Biochemist: The target is a NUDIX domain-containing protein from Streptomycetaceae: MIPPKPRTPRQAARTVVRDPLGAVFLLRYDNEEVGPHWALPGGGLDPGESPREGARRELREETGWSDLEPGPLLCTWTHDFTRAAVPVRQHEHVYLADAPGPRRELGPDAATDHLADGILGWRWWTPEELRRTDEEIWPPRLHDLLDGWSPGDRPADLGYVPVRGGSDIVG

The starting minibinder is: SRFERQRRQVRAVVRELAGMPEGRERAEAMAAALRARGFTAAVMREFLEVNGPMKNPELYYELRTVLELIAEME

This is the structural model for those sequences.
């Protein structure tokens, strides 16, 4: 029997923006296959971009914050979802950027532009909120990843991680 | 890059027309606005390949209708 159509490969890059108290900036999405979830600023690479270049660009485009640069690579991971009826297998590079000041509001045009990007909202999440939430957070175990990370650590290779599927949602 | 510029242009059109309900009239207005900004059918097709699949499927399907409308104007 011929196997189902394979997923379209996609490369993406994202940035954990962390404030001085450890709070993390996340964006709200609702995907047709996996349902509602929170994800880091980021997205697919443009042709010819390195993952770091893509993370930097996406951070600027989605937040308006041009003064932050992706720092060390925290992890890589791969997951599946469907975008506009196209099943995708997405490999992600996830970087850390420590913000120097208080939890920021978005730049002047970024929140308005979120409509085009499918971003439904945003918020800062405290470490305690991340630890306790039953909401879908990408990458999974984001609190554990950050809590265990020190400068100089090798990036974590999380591999393929099943995420909540639309047809398998419990709740 | 031209991809960043194209995204800014599409976002601007979406912002300009956000007050209109989704439907044929909005898609026609989007097509006219994007044509005025230099989006040919070929440019729009490439834009959708590079940027779609997007996380916003409603906009993606609307922009596919916009592509068809732009192509009809050519």
């Amino acid at each position: 029997m011929i196997p189902p159509k394979p997923r379209t490969p996609r490369q993406a890059a994202r940035t954990v923006v962390r404030d001085p108290l450890g709070a993390v900036f996340l964006l709200r999405y609702d995907n047709e296959e996996v349902g509602p979830h929170w994800a880091l600023p980021g997205g697919g690479l443009d042709p010819g971009e390195s993952p770091r270049e893509g993370a930097r660009r996406e951070l600027r485009e989605e937040t308006g914050w041009s003064d932050l640069e992706p720092g060390p690579l925290l992890c890589t991971w791969t997951h599946d979802f469907t975008r506009a009826a196209v099943p995708v297998r997405q490999h992600e590079h996830v970087y850390l950027a420590d913000a120097p000041g208080p939890r920021r509001e978005l730049g002047p045009d970024a929140a308005t532009d979120h409509l085009a990007d499918g971003i439904l909202g945003w918020r800062w999440w405290t470490p305690e909120e991340l630890r306790r939430t039953d909401e879908e957070i990408w990458p999974p175990r984001l609190h554990d990843l950050l809590d265990g990370w020190s400068p100089g650590d090798r990036p974590a290779d999380l591999g393929y991680v099943p995420v909540r599927g639309g047809s398998d949602i419990v709740g | 890059s031209r991809f960043e510029r194209q995204r800014r242009q599409v976002r601007a059109v979406v912002r300009e027309l956000a007050g209109m309900p989704e439907g044929r009239e909005r898609a026609e207005a989007m097509a006219a606005a994007l044509r005025a900004r230099g989006f040919t059918a070929a440019v729009m097709r490439e834009f959708l390949e590079v940027n779609g699949p997007m996380k916003n499927p409603e906009l993606y399907y609307e922009l596919r209708t916009v592509l068809e409308l732009i192509a009809e104007m050519e």

Structural biologist: Every structure, and every gain, loss or unchanged result, is computed rather than measured.

Biochemist: The first round is R7K. What does the binder's Arg7 touch, and can lysine stand in?

Structural biologist: Arg7, in helix 1, forms salt bridges with the target's Asp46 and Glu61, close to its like-charged Arg57. Predicted affinity falls sharply, and the binder has no reliable placement. Lysine keeps the charge, so arginine's reach and forked tip are probably needed to span both acids.

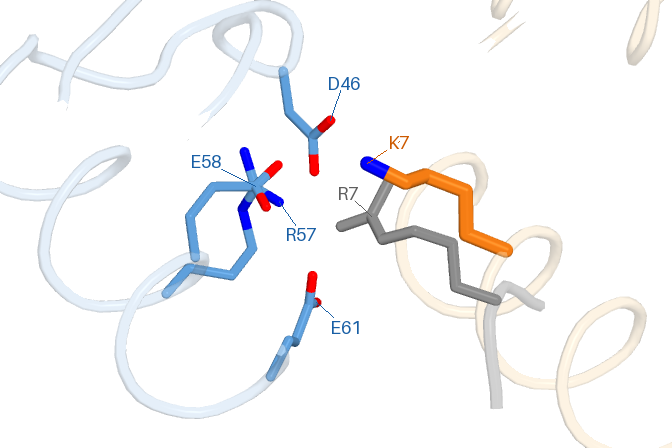
R7K beside target Asp46, Arg57 and Glu61, with the old side chain gray, the new one orange and target residues blue. In every panel, a dashed line is a polar contact in that particular model; the discussion ignores those that don't recur across predictions.

Biochemist: What about R11D with P53Y?

Structural biologist: Arg11, in helix 1, pairs with the target's Glu61 and Asp117 and touches its Asp113; Pro53, in the binder's loop, rests against target Val86. The result is a large predicted loss, leaving the new contacts uncertain. Aspartate plausibly repels those acids, though either swap could be responsible.

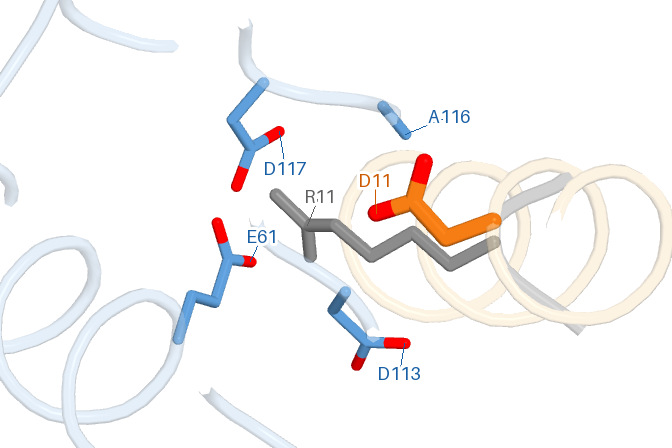
R11D overlaid on the earlier pose, with target Glu61, Asp113 and Asp117.

Biochemist: And F3Y with K55G?

Structural biologist: Phe3, in helix 1, lies against the target's Asp46 and Pro47, while loop residue Lys55 only grazes target Arg83 and Asp117. The pair is predicted to impair binding severely, and no clear arrangement emerges. The added hydroxyl may fit poorly, or glycine may loosen the loop.

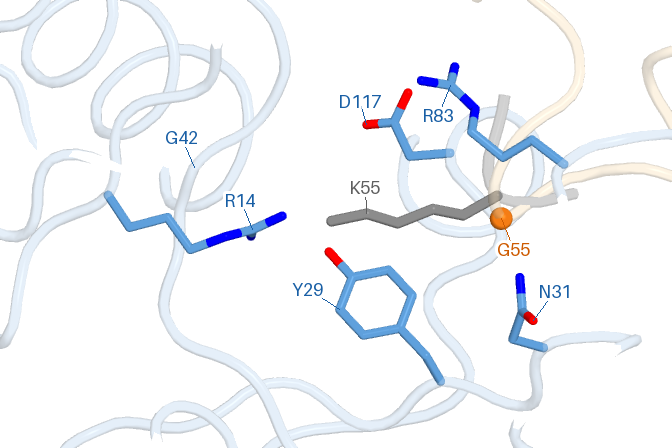
K55G overlaid on the earlier pose, with target Gly42, Arg83 and Asp117.

Biochemist: How does Y60R fare?

Structural biologist: Tyr60, in helix 4, leans on the target's Ala84. Predicted affinity falls, and arginine's position is uncertain. A charged side chain probably covers that small nonpolar residue less well than a ring does.

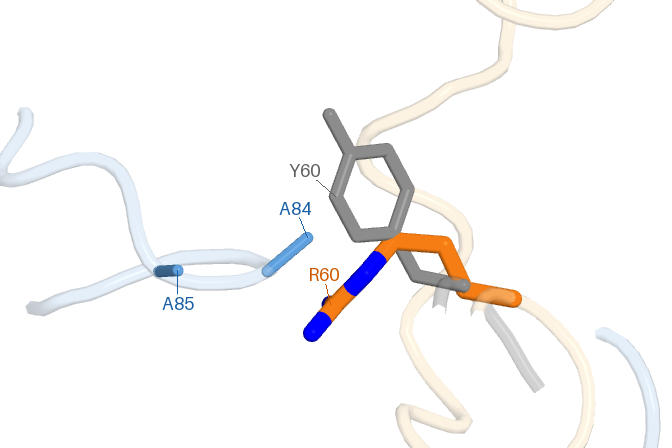
Y60R beside target Ala84 and Ala85.

Biochemist: What does P53D do alone?

Structural biologist: It replaces the loop proline that touches target Val86, and brings a predicted loss. The complex is poorly defined, but aspartate may both relax the loop and put a charge against a nonpolar surface.

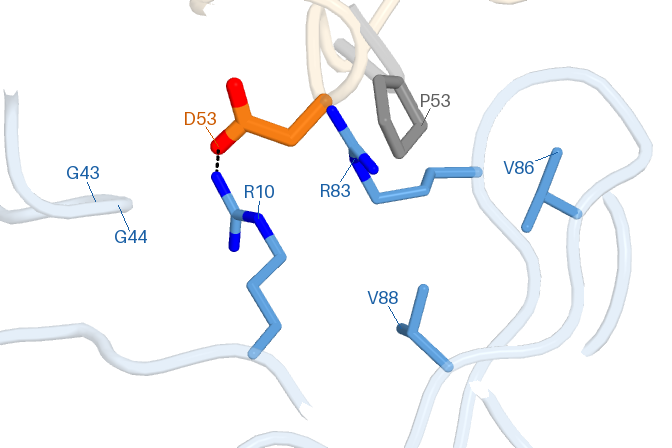
P53D with target Arg83, Val86 and Val88.

Biochemist: What happens with F3A and R11L together?

Structural biologist: Both are in helix 1, where Phe3 covers target Asp46 and Pro47 and Arg11 bridges target Glu61 and Asp117. Predicted affinity drops steeply, without a dependable pose. Alanine lacks the ring and leucine the charge, so either or both could explain it.

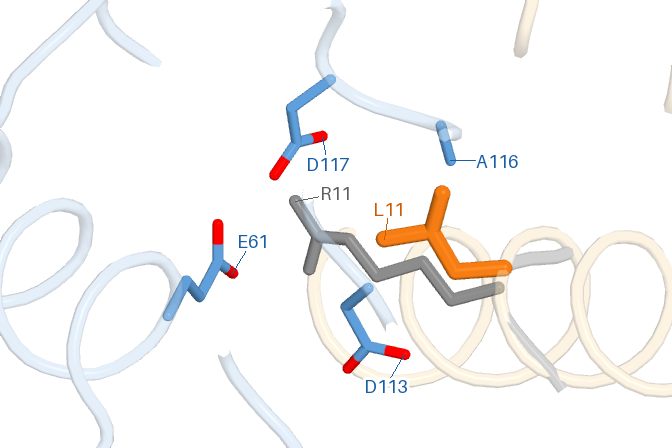
R11L overlaid on the earlier pose, near target Glu61, Asp113 and Asp117.

Biochemist: And M54G, in the loop?

Structural biologist: Met54 hydrogen-bonds through its backbone to the target's Arg83. The swap gives a large predicted loss and an unsettled placement. Glycine could still make that bond, which suggests that the side chain's bulk, or its restraint on the backbone, matters.

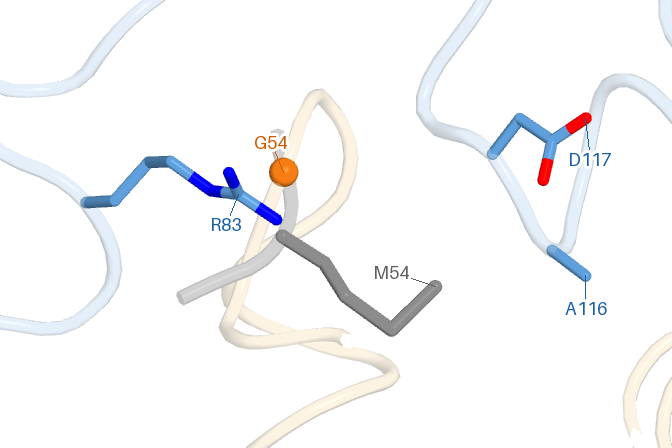
M54G overlaid on the earlier pose, with target Arg83, Ala116 and Asp117.

Biochemist: What comes of R8K with A27S?

Structural biologist: Neither Arg8 in helix 1 nor Ala27 in helix 2 touches the target consistently. Together the swaps are predicted to improve binding, and both enter the baseline, the best design so far.

The new residues make no lasting contact either, but the loop's contacts change. Pro53 trades target Val86 for Ala84, Met54 settles against target Arg83, and Lys55 gains a salt bridge with target Glu62. The effect looks indirect, and neither swap can be credited alone.

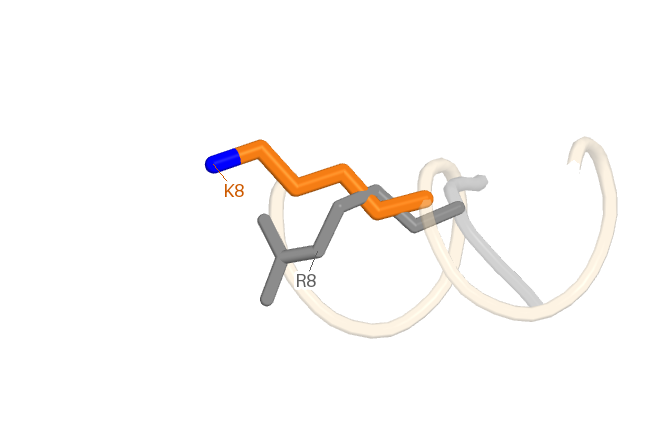
R8K, with no target residue close enough to draw.

Biochemist: On that baseline, what about R15M with M54F?

Structural biologist: Arg15, in helix 1, touches target Thr112 and forms a salt bridge with Asp113. Met54 now nestles among the target's Arg10, Phe81, Arg83, Val86 and Val88. The predicted loss is large, with no trustworthy pose. A rigid ring may not fit where flexible methionine does, though removing the salt bridge could contribute.

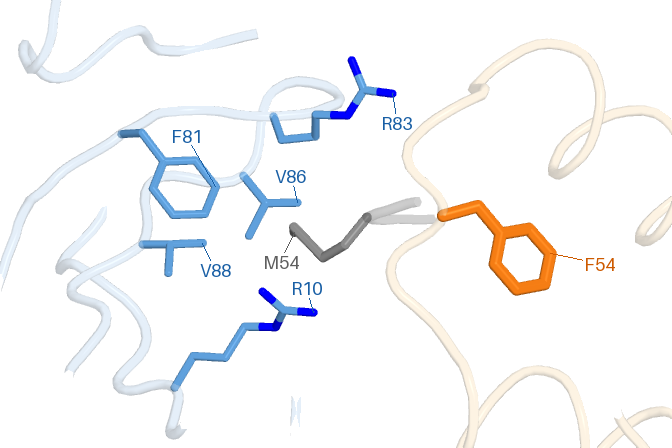
M54F overlaid on the earlier pose, among target Arg10, Phe81, Arg83, Val86 and Val88.

Biochemist: How about F3L by itself?

Structural biologist: This removes the ring lying over target Asp46 and Pro47, and is predicted to impair binding greatly. Leucine's contacts cannot be assigned. Flat aromatic faces stack well on proline, so being nonpolar is probably not enough here.

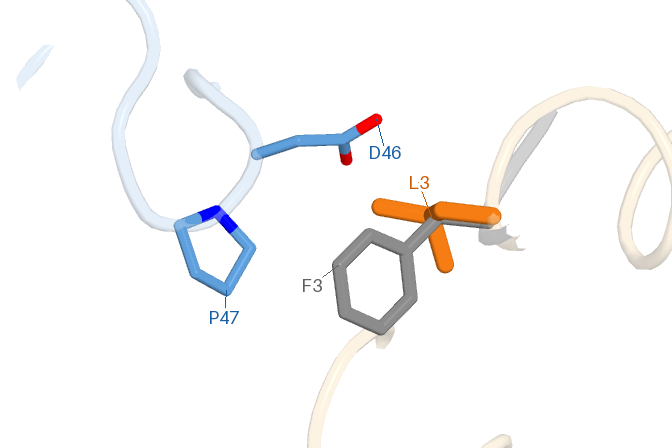
F3L overlaid on the earlier pose, beside target Asp46 and Pro47.

Biochemist: And P53R with M54Y?

Structural biologist: Pro53 touches target Ala84, and Met54 fills the niche around target Phe81 and Val88. Predicted affinity falls far below the baseline, and the binding geometry is unclear. Losing proline's stiffness, crowding the niche or bringing arginine near target Arg83 might each contribute.

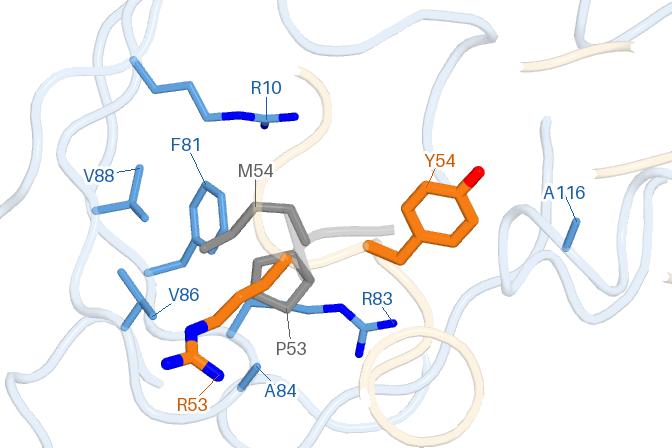
P53R and M54Y overlaid on the earlier pose, with target Phe81, Arg83, Ala84 and Val88.

Biochemist: What does E58K do?

Structural biologist: Glu58, in helix 4, has no regular partner on the target. This round brings a predicted gain, so Lys58 joins the baseline. Lysine finds no partner either. Meanwhile Met54 loses target Val86, Pro57 loses target Ala84, and Lys55 loses a backbone hydrogen bond to target Arg83. These contacts don't explain the gain; a more positive binder may simply suit this acid-rich site.

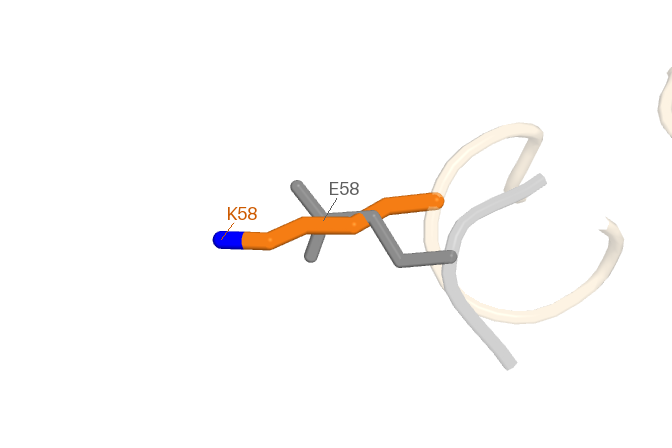
E58K, with no target residue near enough to show.

Biochemist: And Y61L, in the same helix?

Structural biologist: Tyr61 sits against the target's Ala84. Predicted affinity rises, and the swap is carried forward. Leucine keeps that contact, while the binder's Tyr60 regains target Ala84 and Pro53 regains target Val86. The smaller side chain may let its neighbours settle closer.

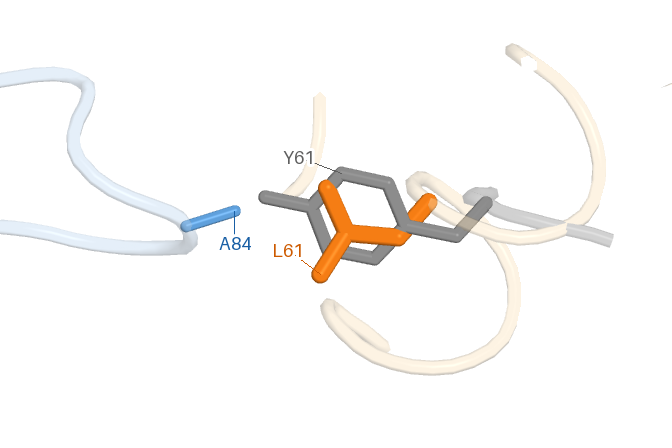
Y61L beside target Ala84.

Biochemist: What about N56R?

Structural biologist: Asn56, in the loop, hydrogen-bonds to the backbone of target Leu115 and Ala116 and touches Gly118. A large predicted loss follows, with no convincing placement. Arginine is probably too long to reproduce those close bonds.

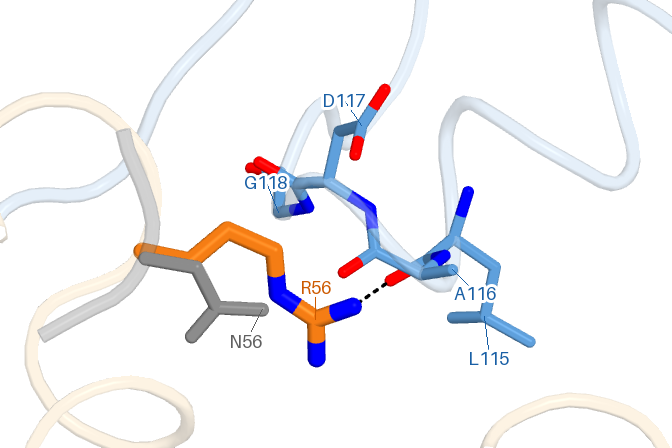
N56R with target Leu115, Ala116, Asp117 and Gly118.

Biochemist: And R15P?

Structural biologist: Arg15 forms its salt bridge with target Asp113. Predicted binding is essentially unchanged, so the baseline keeps arginine. Proline touches target Thr112 and Leu115, and the binder's Asn56 picks up target Asp117. These contacts may offset the missing bridge.

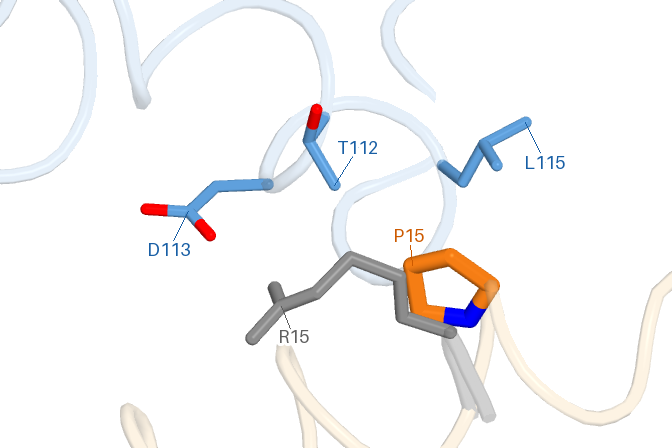
R15P with target Thr112, Asp113 and Leu115.

Biochemist: Which design comes out best overall?

Structural biologist: The one carrying R8K, A27S, E58K and Y61L, with a large predicted gain over the start and a confidently modelled interface: SRFERQRKQVRAVVRELAGMPEGRERSEAMAAALRARGFTAAVMREFLEVNGPMKNPKLYLELRTVLELIAEME

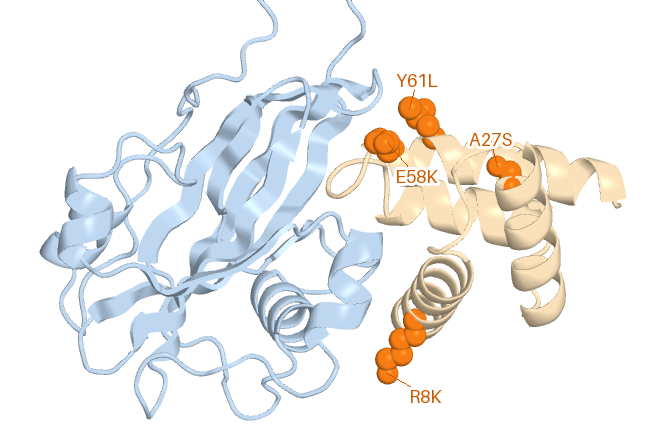
The final complex, with the target pale blue, the binder pale orange and side chains that differ from the start as orange spheres.

Biochemist: So what does this target want from a binder?

Structural biologist: In helix 1, the predictions favor phenylalanine at position 3 over target Pro47, and arginine at 7 between target Asp46 and Glu61. Arg11, bridging target Glu61 and Asp117, also looks worth keeping, though it changes only in paired swaps. Position 15 appears more tolerant.

In the loop, they favor proline at 53, flexible methionine at 54 in the niche by target Phe81, and short, polar asparagine at 56 against the target's backbone. Lys55 ends up pairing with target Glu58 and Glu62. In helix 4, Tyr60 and Leu61 cover target Ala84, and lysine is preferred to glutamate at 58 despite making no steady contact.

The predictions argue against lysine at 7, leucine at 3, aspartate at 53 and glycine at 54, and less directly against rings at 54. Positive charge seems to suit this acid-rich site, but arginine is disfavored at 56 and 60, where close hydrogen bonding and nonpolar contact appear to matter more.